A protein surface that mixes large aromatic rings with charges of both signs poses a double problem: a binder must cover the rings while finding partners for the polar groups it shields from water. The site here, on a Clan AA aspartic protease (TIGR02281 family) from Roseiarcus fermentans, is such a surface, and the binder is a nanobody. All structures and outcomes are computed, so every statement about binding is a prediction from a modeled interface, with no measurement behind it.

Target sequence, possibly one domain of the protein: MTAGFDPGRAPARPAPTTTPIYLDRDGRTARVDVQLGSITKRMVIDTGATGLSIPAWIAERLLWRREAVEAQSAVMTLANGREELRQGVKLWSVTVGGRTLLDVYATVAPHEAEPLLGFPVLNQAGRFTIDTVAGLLIMG

Starting nanobody: EVQLVESGGGLVQAGGSLRLSCVASGITISDDYMAWYRQPPGNERDWVATIDGEYIKYADSVKGRFTVSRDNAKNTLYLQMNSLEPEDTATYYCWDADNDIWGQGTLVTVSS

Computed backbone of the complex, before any changes:
């Protein structure tokens, strides 16, 4: 009589979540609401961005509220070949799709710039699906 | 129905003062990140001042001469402009960053 086999259950995964996404008229740009500390902001889901990019006014507000700290700057090479130093900040918390990330680095963009959410940030939050037909970001 | 309306602009001699008002309707601005911008004739829009709760910041070019304030009971943002110079000539706009709404602007002309 052999003992029963339990193939081992993987660690419990968080329950899937769904979050609305917002498509522009042409369906080319998807946005999702992201909680940046105490600020919720609709951010562009940007496959070309390597991380979180936030406009200066958001960074200023987070720093003033002590929901972020200054972090190392990043050097960017512009199209004209000039280098530009961008301020970095570290946010204590970022929530997207019901998933909260801690100690998230962001670069600070000009005041009116559109906030960008790169895939590496979404990957840190977990497996995700962008369903443009249903209009959802699915985590899990 | 949601709008910001600036007023108080006009013609003033160099060295003079003006007080701009930005009245909000359809929204409450008391907890919002608010800013003043200005656009000189033929030039790009420049940041002037920010207020967010107790956080207040000014562009170097206006520091010591301009004061931003808010009267929450009147849902109104103010810009007190003292010691005006011809270089301050511009259309002045208020901006509510939380709601991403701009006013229509009010023209300030400073004559020499």

Residues are numbered sequentially along each chain, without an antibody numbering scheme. The target presents W57, E60, R61 and W64 on helical surface, H111 and E112 in a loop, and K41 on a strand. All mutations are in the binder, and each design is built from and compared with the running best, initially the starting nanobody.

What does Y33→V + A97→L, in CDR1 and CDR3, do to the starting design? Predicted affinity falls sharply. Binder Y33 lies against target W57 and hydrogen-bonds to target E60 and H111, while binder A97 also rests on W57. The mutant cannot be placed reliably, so its contacts are unknown. Valine has neither the ring nor the hydroxyl of tyrosine, and leucine may crowd a space that suits alanine; either could be responsible.

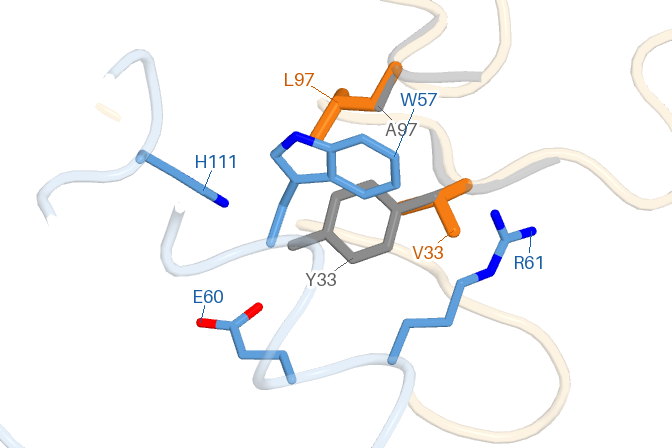
Y33→V + A97→L laid onto the earlier pose near target W57, E60, R61 and H111, with old side chains gray, new ones orange and target residues blue. Dashes in these pictures mark polar contacts in a single prediction; the discussion ignores those that don't recur across predictions.

How does E54→P + D98→E, in CDR2 and CDR3, fare? Predicted affinity rises, and this becomes the running best, with both mutations carried forward. Proline at 54 sits against target W64, as glutamate did. E98 keeps the salt bridge that aspartate made with target R61 and also reaches target W57, while binder D52 gains a hydrogen bond to W64. Plausibly, proline stiffens the loop and offers the indole a nonpolar surface, and glutamate's extra methylene adds packing without giving up the charge. The credit cannot be divided between them.

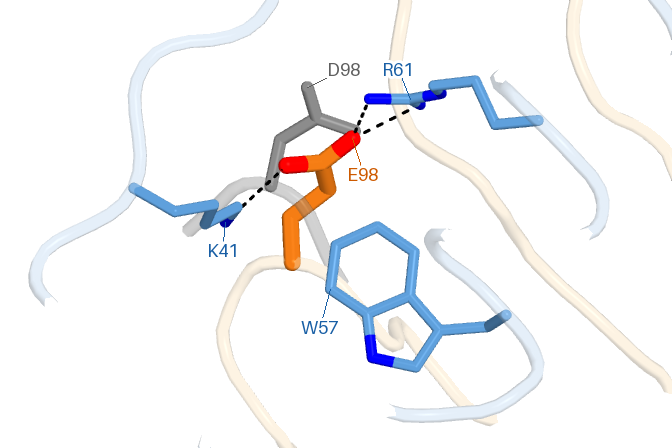
D98→E with target K41, W57 and R61.

What follows from D52→N + Y55→D, both in CDR2? The result is a large fall in predicted affinity. Binder D52 forms a salt bridge with target R61; asparagine still touches R61 and W64 and hydrogen-bonds to R61 and the target E60 backbone, but it has no charge. Binder Y55 covers target E60 and W64 and hydrogen-bonds to E60, whereas aspartate only grazes W64. Elsewhere, binder Y33 gains contact with R61 and binder E98 loses target W57. The new contacts apparently cannot make up for an ion pair and an aromatic ring, and an acid near E60 may also be repelled.

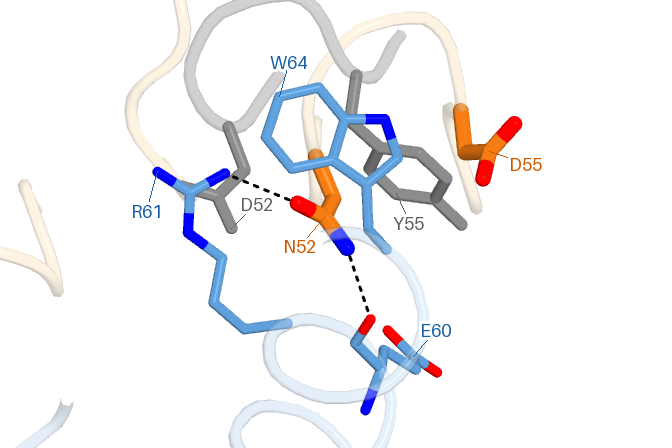
D52→N + Y55→D with target E60, R61 and W64.

Where does D32→N + P54→G, in CDR1 and CDR2, leave the binder? Predicted affinity falls. Position 32 only brushes target R61, whether it holds aspartate or asparagine. The visible change is at 54, where glycine gives up most of proline's contact with target W64. Lost packing and a more flexible loop are the likelier explanation, though the pair does not isolate them.

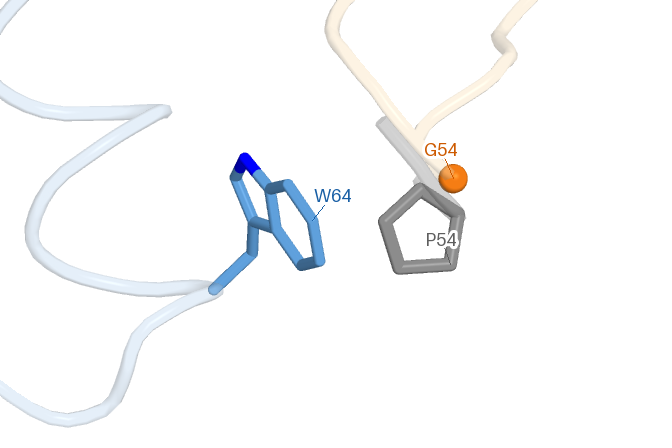
P54→G with target W64.

What is the effect of Y33→F + D52→M? Predicted affinity falls steeply, and the model finds no dependable binding position. In the running best, binder Y33 lies on target W57 and E60 and hydrogen-bonds to E60. Phenylalanine keeps the ring but lacks the hydroxyl, and methionine cannot reproduce binder D52's bonds to target R61 and W64. Similar shape or added hydrophobicity seems a poor exchange for these polar links.

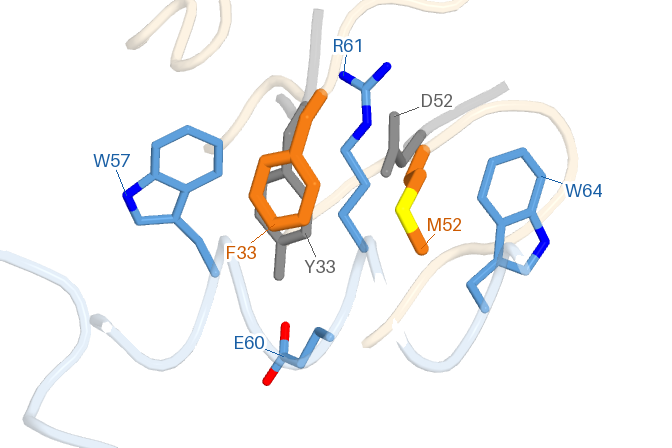
Y33→F + D52→M with target W57, E60, R61 and W64.

How does the CDR2 pair T50→N + D52→S compare? It brings a large fall in predicted affinity, with no trustworthy pose. Binder T50 has no consistent contact with the target, so suspicion rests on position 52, where serine is polar but too short and uncharged to stand in for aspartate at target R61. An effect of N50 on the loop's shape remains possible.

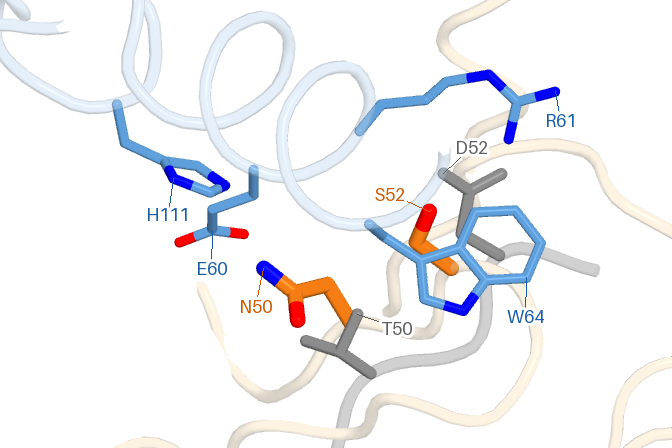
T50→N + D52→S with target E60, R61, W64 and H111.

What happens with D31→S + E98→F, in CDR1 and CDR3? Predicted affinity falls. Position 31 hydrogen-bonds to target R61 through backbone, and that bond survives with serine. Phenylalanine at 98 lies against target W57 and R61, but the salt bridge is gone. A ring thus fits here yet seems to offer less than glutamate, although removing the charge at 31 may also weaken attraction to the arginine.

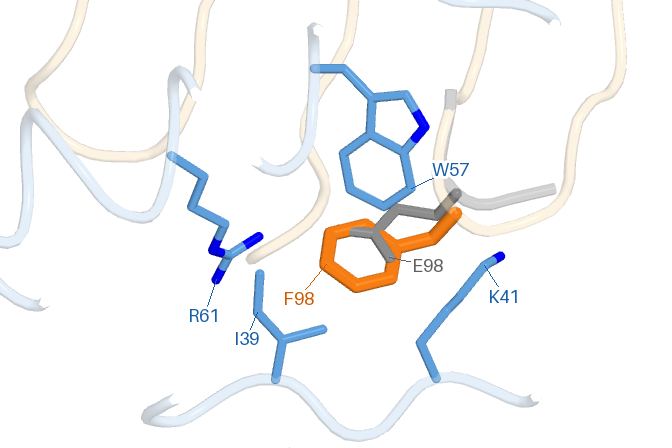
E98→F with target I39, K41, W57 and R61.

What does Y33→L + D52→L do? Predicted affinity falls a long way, and the placement of the binder becomes uncertain. Leucines could in principle cover the target's tryptophans, but they cannot make the bond from binder Y33 to target E60, or those from binder D52 to target R61 and W64. Covering these groups without partnering them would be costly.

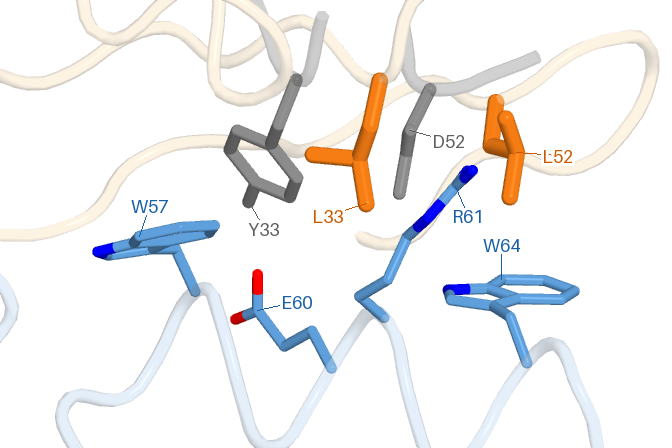
Y33→L + D52→L with target W57, E60, R61 and W64.

How does the binder respond to D32→S + Y55→V? Its predicted affinity falls sharply, and no convincing complex emerges. Binder D32 is at the margin of target R61, whereas binder Y55 spans target E60 and W64. Valine is probably too small to cover that surface and cannot hydrogen-bond to E60. Aspartate at 55 also accompanied a large loss, which suggests that the tyrosine matters.

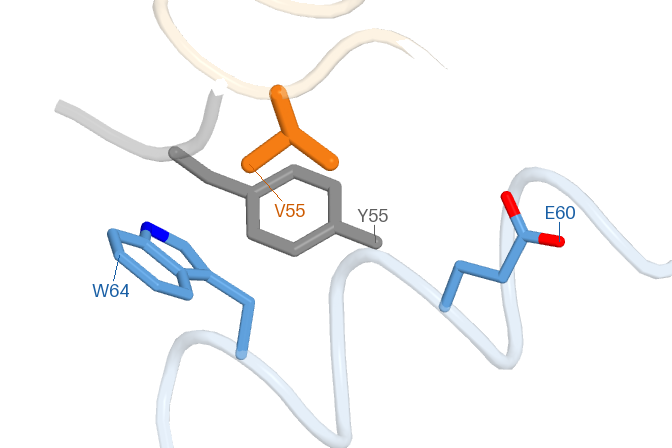
Y55→V with target E60 and W64.

What comes of P54→G + E98→D? Predicted affinity falls far below that of the running best. Glycine again hardly reaches target W64. Aspartate at 98 retains the salt bridge to target R61 but loses target W57, and binder D52 loses its hydrogen bond to W64. The fall is larger than when G54 came with N32, which hints that length matters at 98 as well as charge.

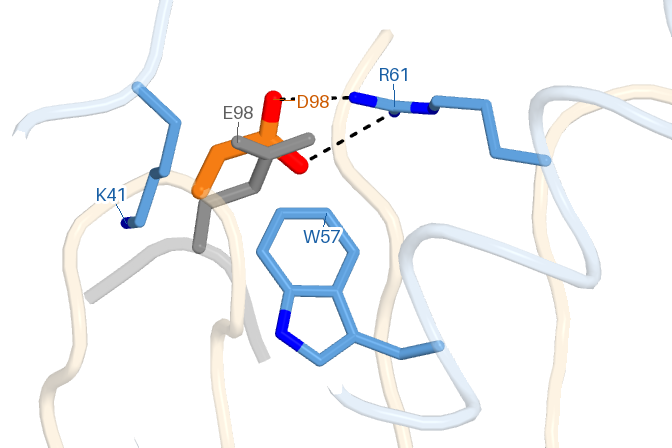
E98→D with target K41, W57 and R61.

Which way does Y55→M + E98→W move the prediction? Predicted affinity falls heavily, leaving no reliable pose to inspect. Methionine lacks the flat ring and hydroxyl that binder Y55 presents to target W64 and E60. Tryptophan cannot form binder E98's salt bridge with target R61, and may be too bulky beside target W57. Either change could disturb the fit.

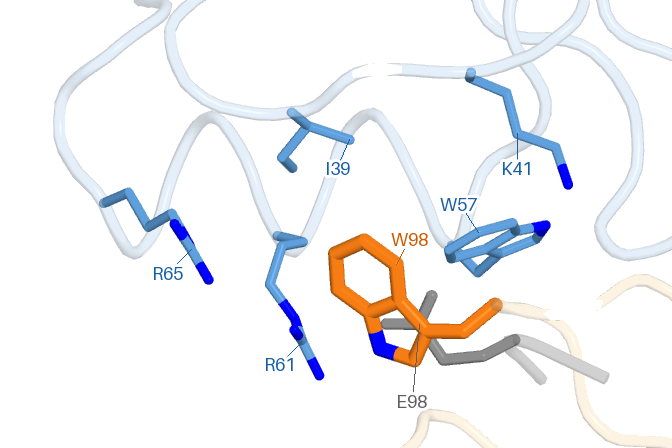
E98→W with target I39, K41, W57, R61 and R65.

What about Y33→P + W95→I, in CDR1 and CDR3? The fall in predicted affinity is large, and the binder has no well-defined position. Binder Y33 serves target W57 and E60, and binder W95, which began against W57, lies on target H111 in the running best. Removing both rings probably hollows out this side of the interface, and proline may distort the backbone too.

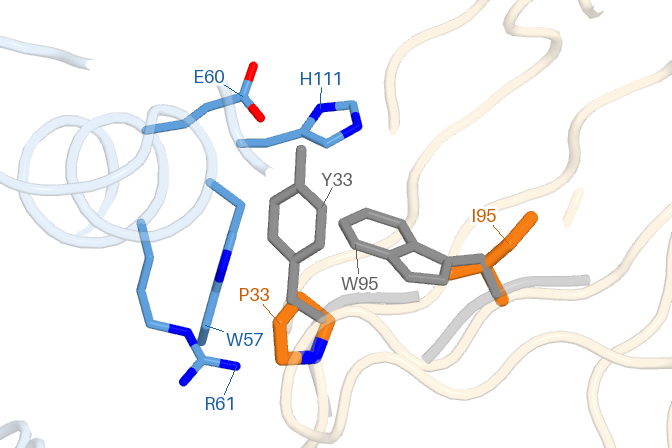
Y33→P + W95→I laid onto the earlier pose near target W57, E60, R61 and H111.

How does D52→Y + P54→M, within CDR2, turn out? Predicted affinity falls sharply, and the model cannot settle on a complex. Both original residues touch target W64, and both replacements are larger. They may not fit, and they also remove the charge facing target R61 and proline's restraint on the loop.

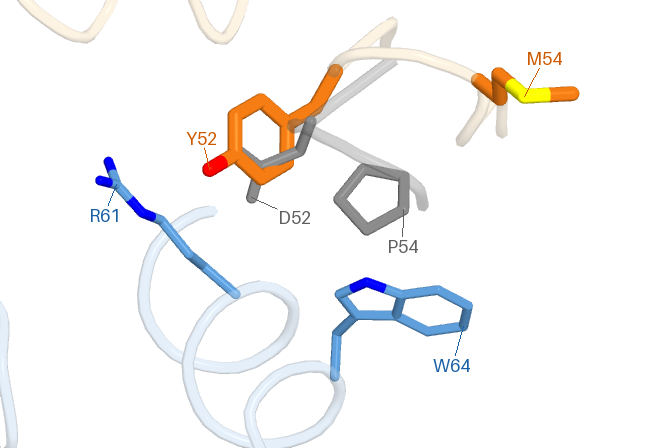
D52→Y + P54→M with target R61 and W64.

What does D31→E + D52→L yield? Predicted affinity falls greatly, without a credible pose. Glutamate at 31 keeps the charge, and the bond to target R61 there uses backbone, so this looks like the milder mutation. Leucine at 52, which cannot pair with R61 or hydrogen-bond to target W64, is the likelier cause.

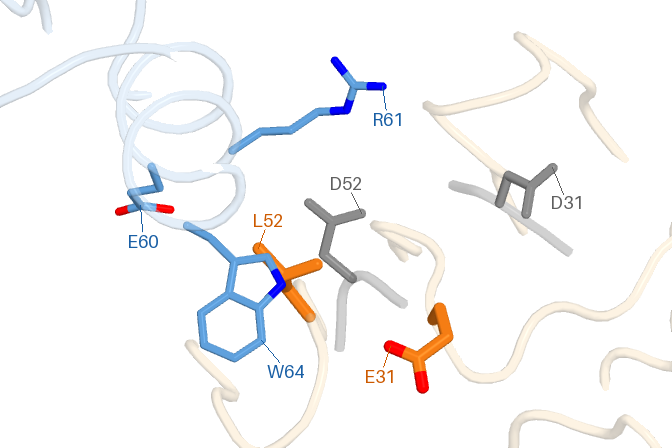
D31→E + D52→L with target E60, R61 and W64.

Where does D32→N + D100→E, in CDR1 and CDR3, stand? Predicted affinity rises, and both mutations are carried forward in a new running best. Position 32 still only skims target R61. Binder D100 had no regular contact, and the longer glutamate just reaches target K41. A weak attraction to that lysine is conceivable, but the contacts do not really explain the gain. Since N32 is present here, its earlier pairing with G54 more probably suffered from the glycine.

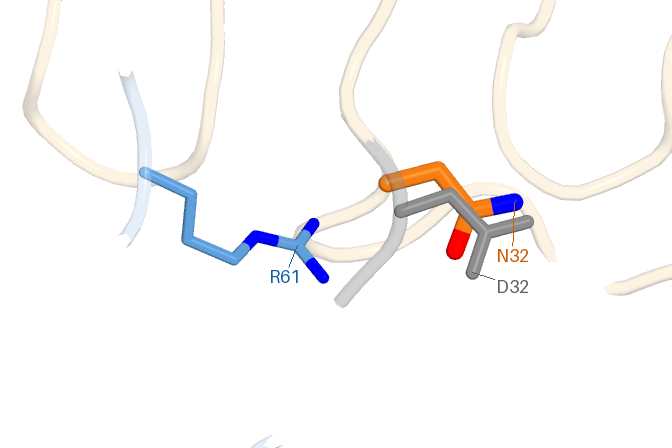
D32→N with target R61.

What is the outcome of D52→V + E98→S? Predicted affinity falls steeply, and the binding position is unresolved. Binder D52 and E98 both form salt bridges with target R61, and neither replacement is charged. The arginine would lose those partners together, and serine is probably too short to reach target W57.

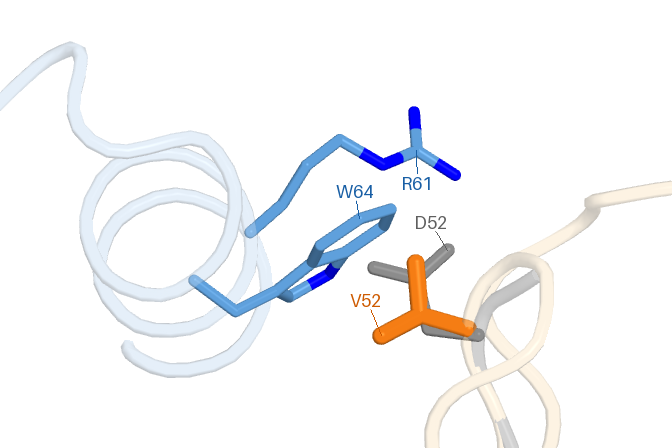
D52→V laid onto the earlier pose near target R61 and W64.

How does Y33→S + D52→E perform? It gives a large fall in predicted affinity and no pose that can be trusted. Binder Y33 now lies against target W57, E60 and H111, a surface serine cannot cover. Glutamate preserves the charge at 52, but its length may misplace the carboxylate between target R61 and W64. With the tyrosine also gone, the design cannot show whether glutamate alone would be tolerated.

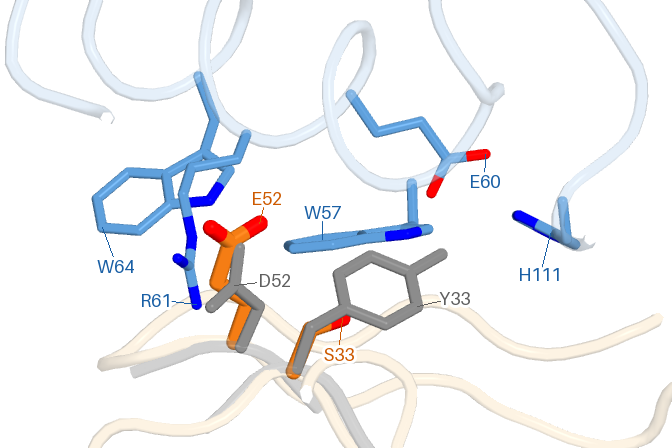
Y33→S + D52→E laid onto the earlier pose near target W57, E60, R61, W64 and H111.

What does the CDR3 pair W95→Y + A97→L do? Predicted affinity falls sharply, and the model offers no secure placement. Tyrosine is a smaller aromatic than binder W95 and may cover target H111 less well, while leucine adds bulk where binder A97 meets target W57. Both designs containing L97 fare badly, consistent with a tight space, though neither tests it alone.

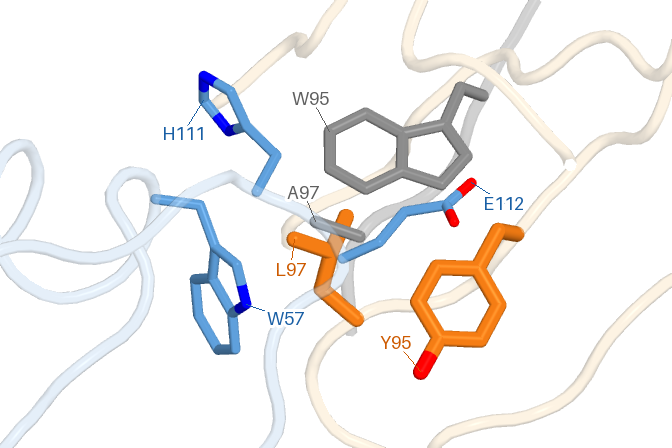
W95→Y + A97→L with target W57, H111 and E112.

The best design overall carries D32→N + E54→P + D98→E + D100→E. Its predicted affinity is far above that of the start, and its modeled interface is moderately confident.

Final nanobody: EVQLVESGGGLVQAGGSLRLSCVASGITISDNYMAWYRQPPGNERDWVATIDGPYIKYADSVKGRFTVSRDNAKNTLYLQMNSLEPEDTATYYCWDAENEIWGQGTLVTVSS

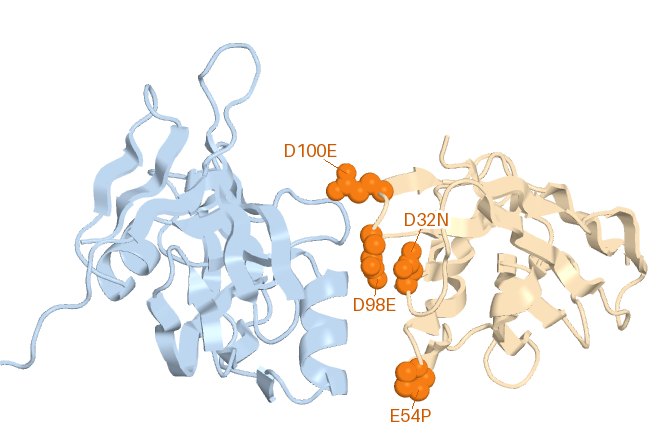
The whole final complex, with the target pale blue, the binder pale orange and the side chains that differ from the start as orange spheres.

The predictions favor a binder that surrounds target R61 with acids: aspartate at 52, which also hydrogen-bonds to target W64, and glutamate at 98, long enough to lie against target W57. Position 31 adds a backbone hydrogen bond to R61. Around these, they favor tyrosine at 33 to cover target W57, E60 and H111 and hydrogen-bond to E60, proline at 54 and tyrosine at 55 against W64, tryptophan at 95 against H111, and a small alanine at 97 against W57. Binder K57 supplies a salt bridge to target E60 in the final model, though it is never varied. Binder N32 and E100 are favored together at the rim, for reasons that remain unclear.

The predictions disfavor removing the charge at 52 or 98, replacing the aromatics at 33, 55 or 95, putting glycine at 54 and adding bulk at 97. Because every design changes a pair of positions, these preferences are inferences, best supported at 33 and 52, where varied replacements all accompany large predicted losses. Above all, they argue against trading a well-placed charge or hydrogen bond for hydrophobic bulk.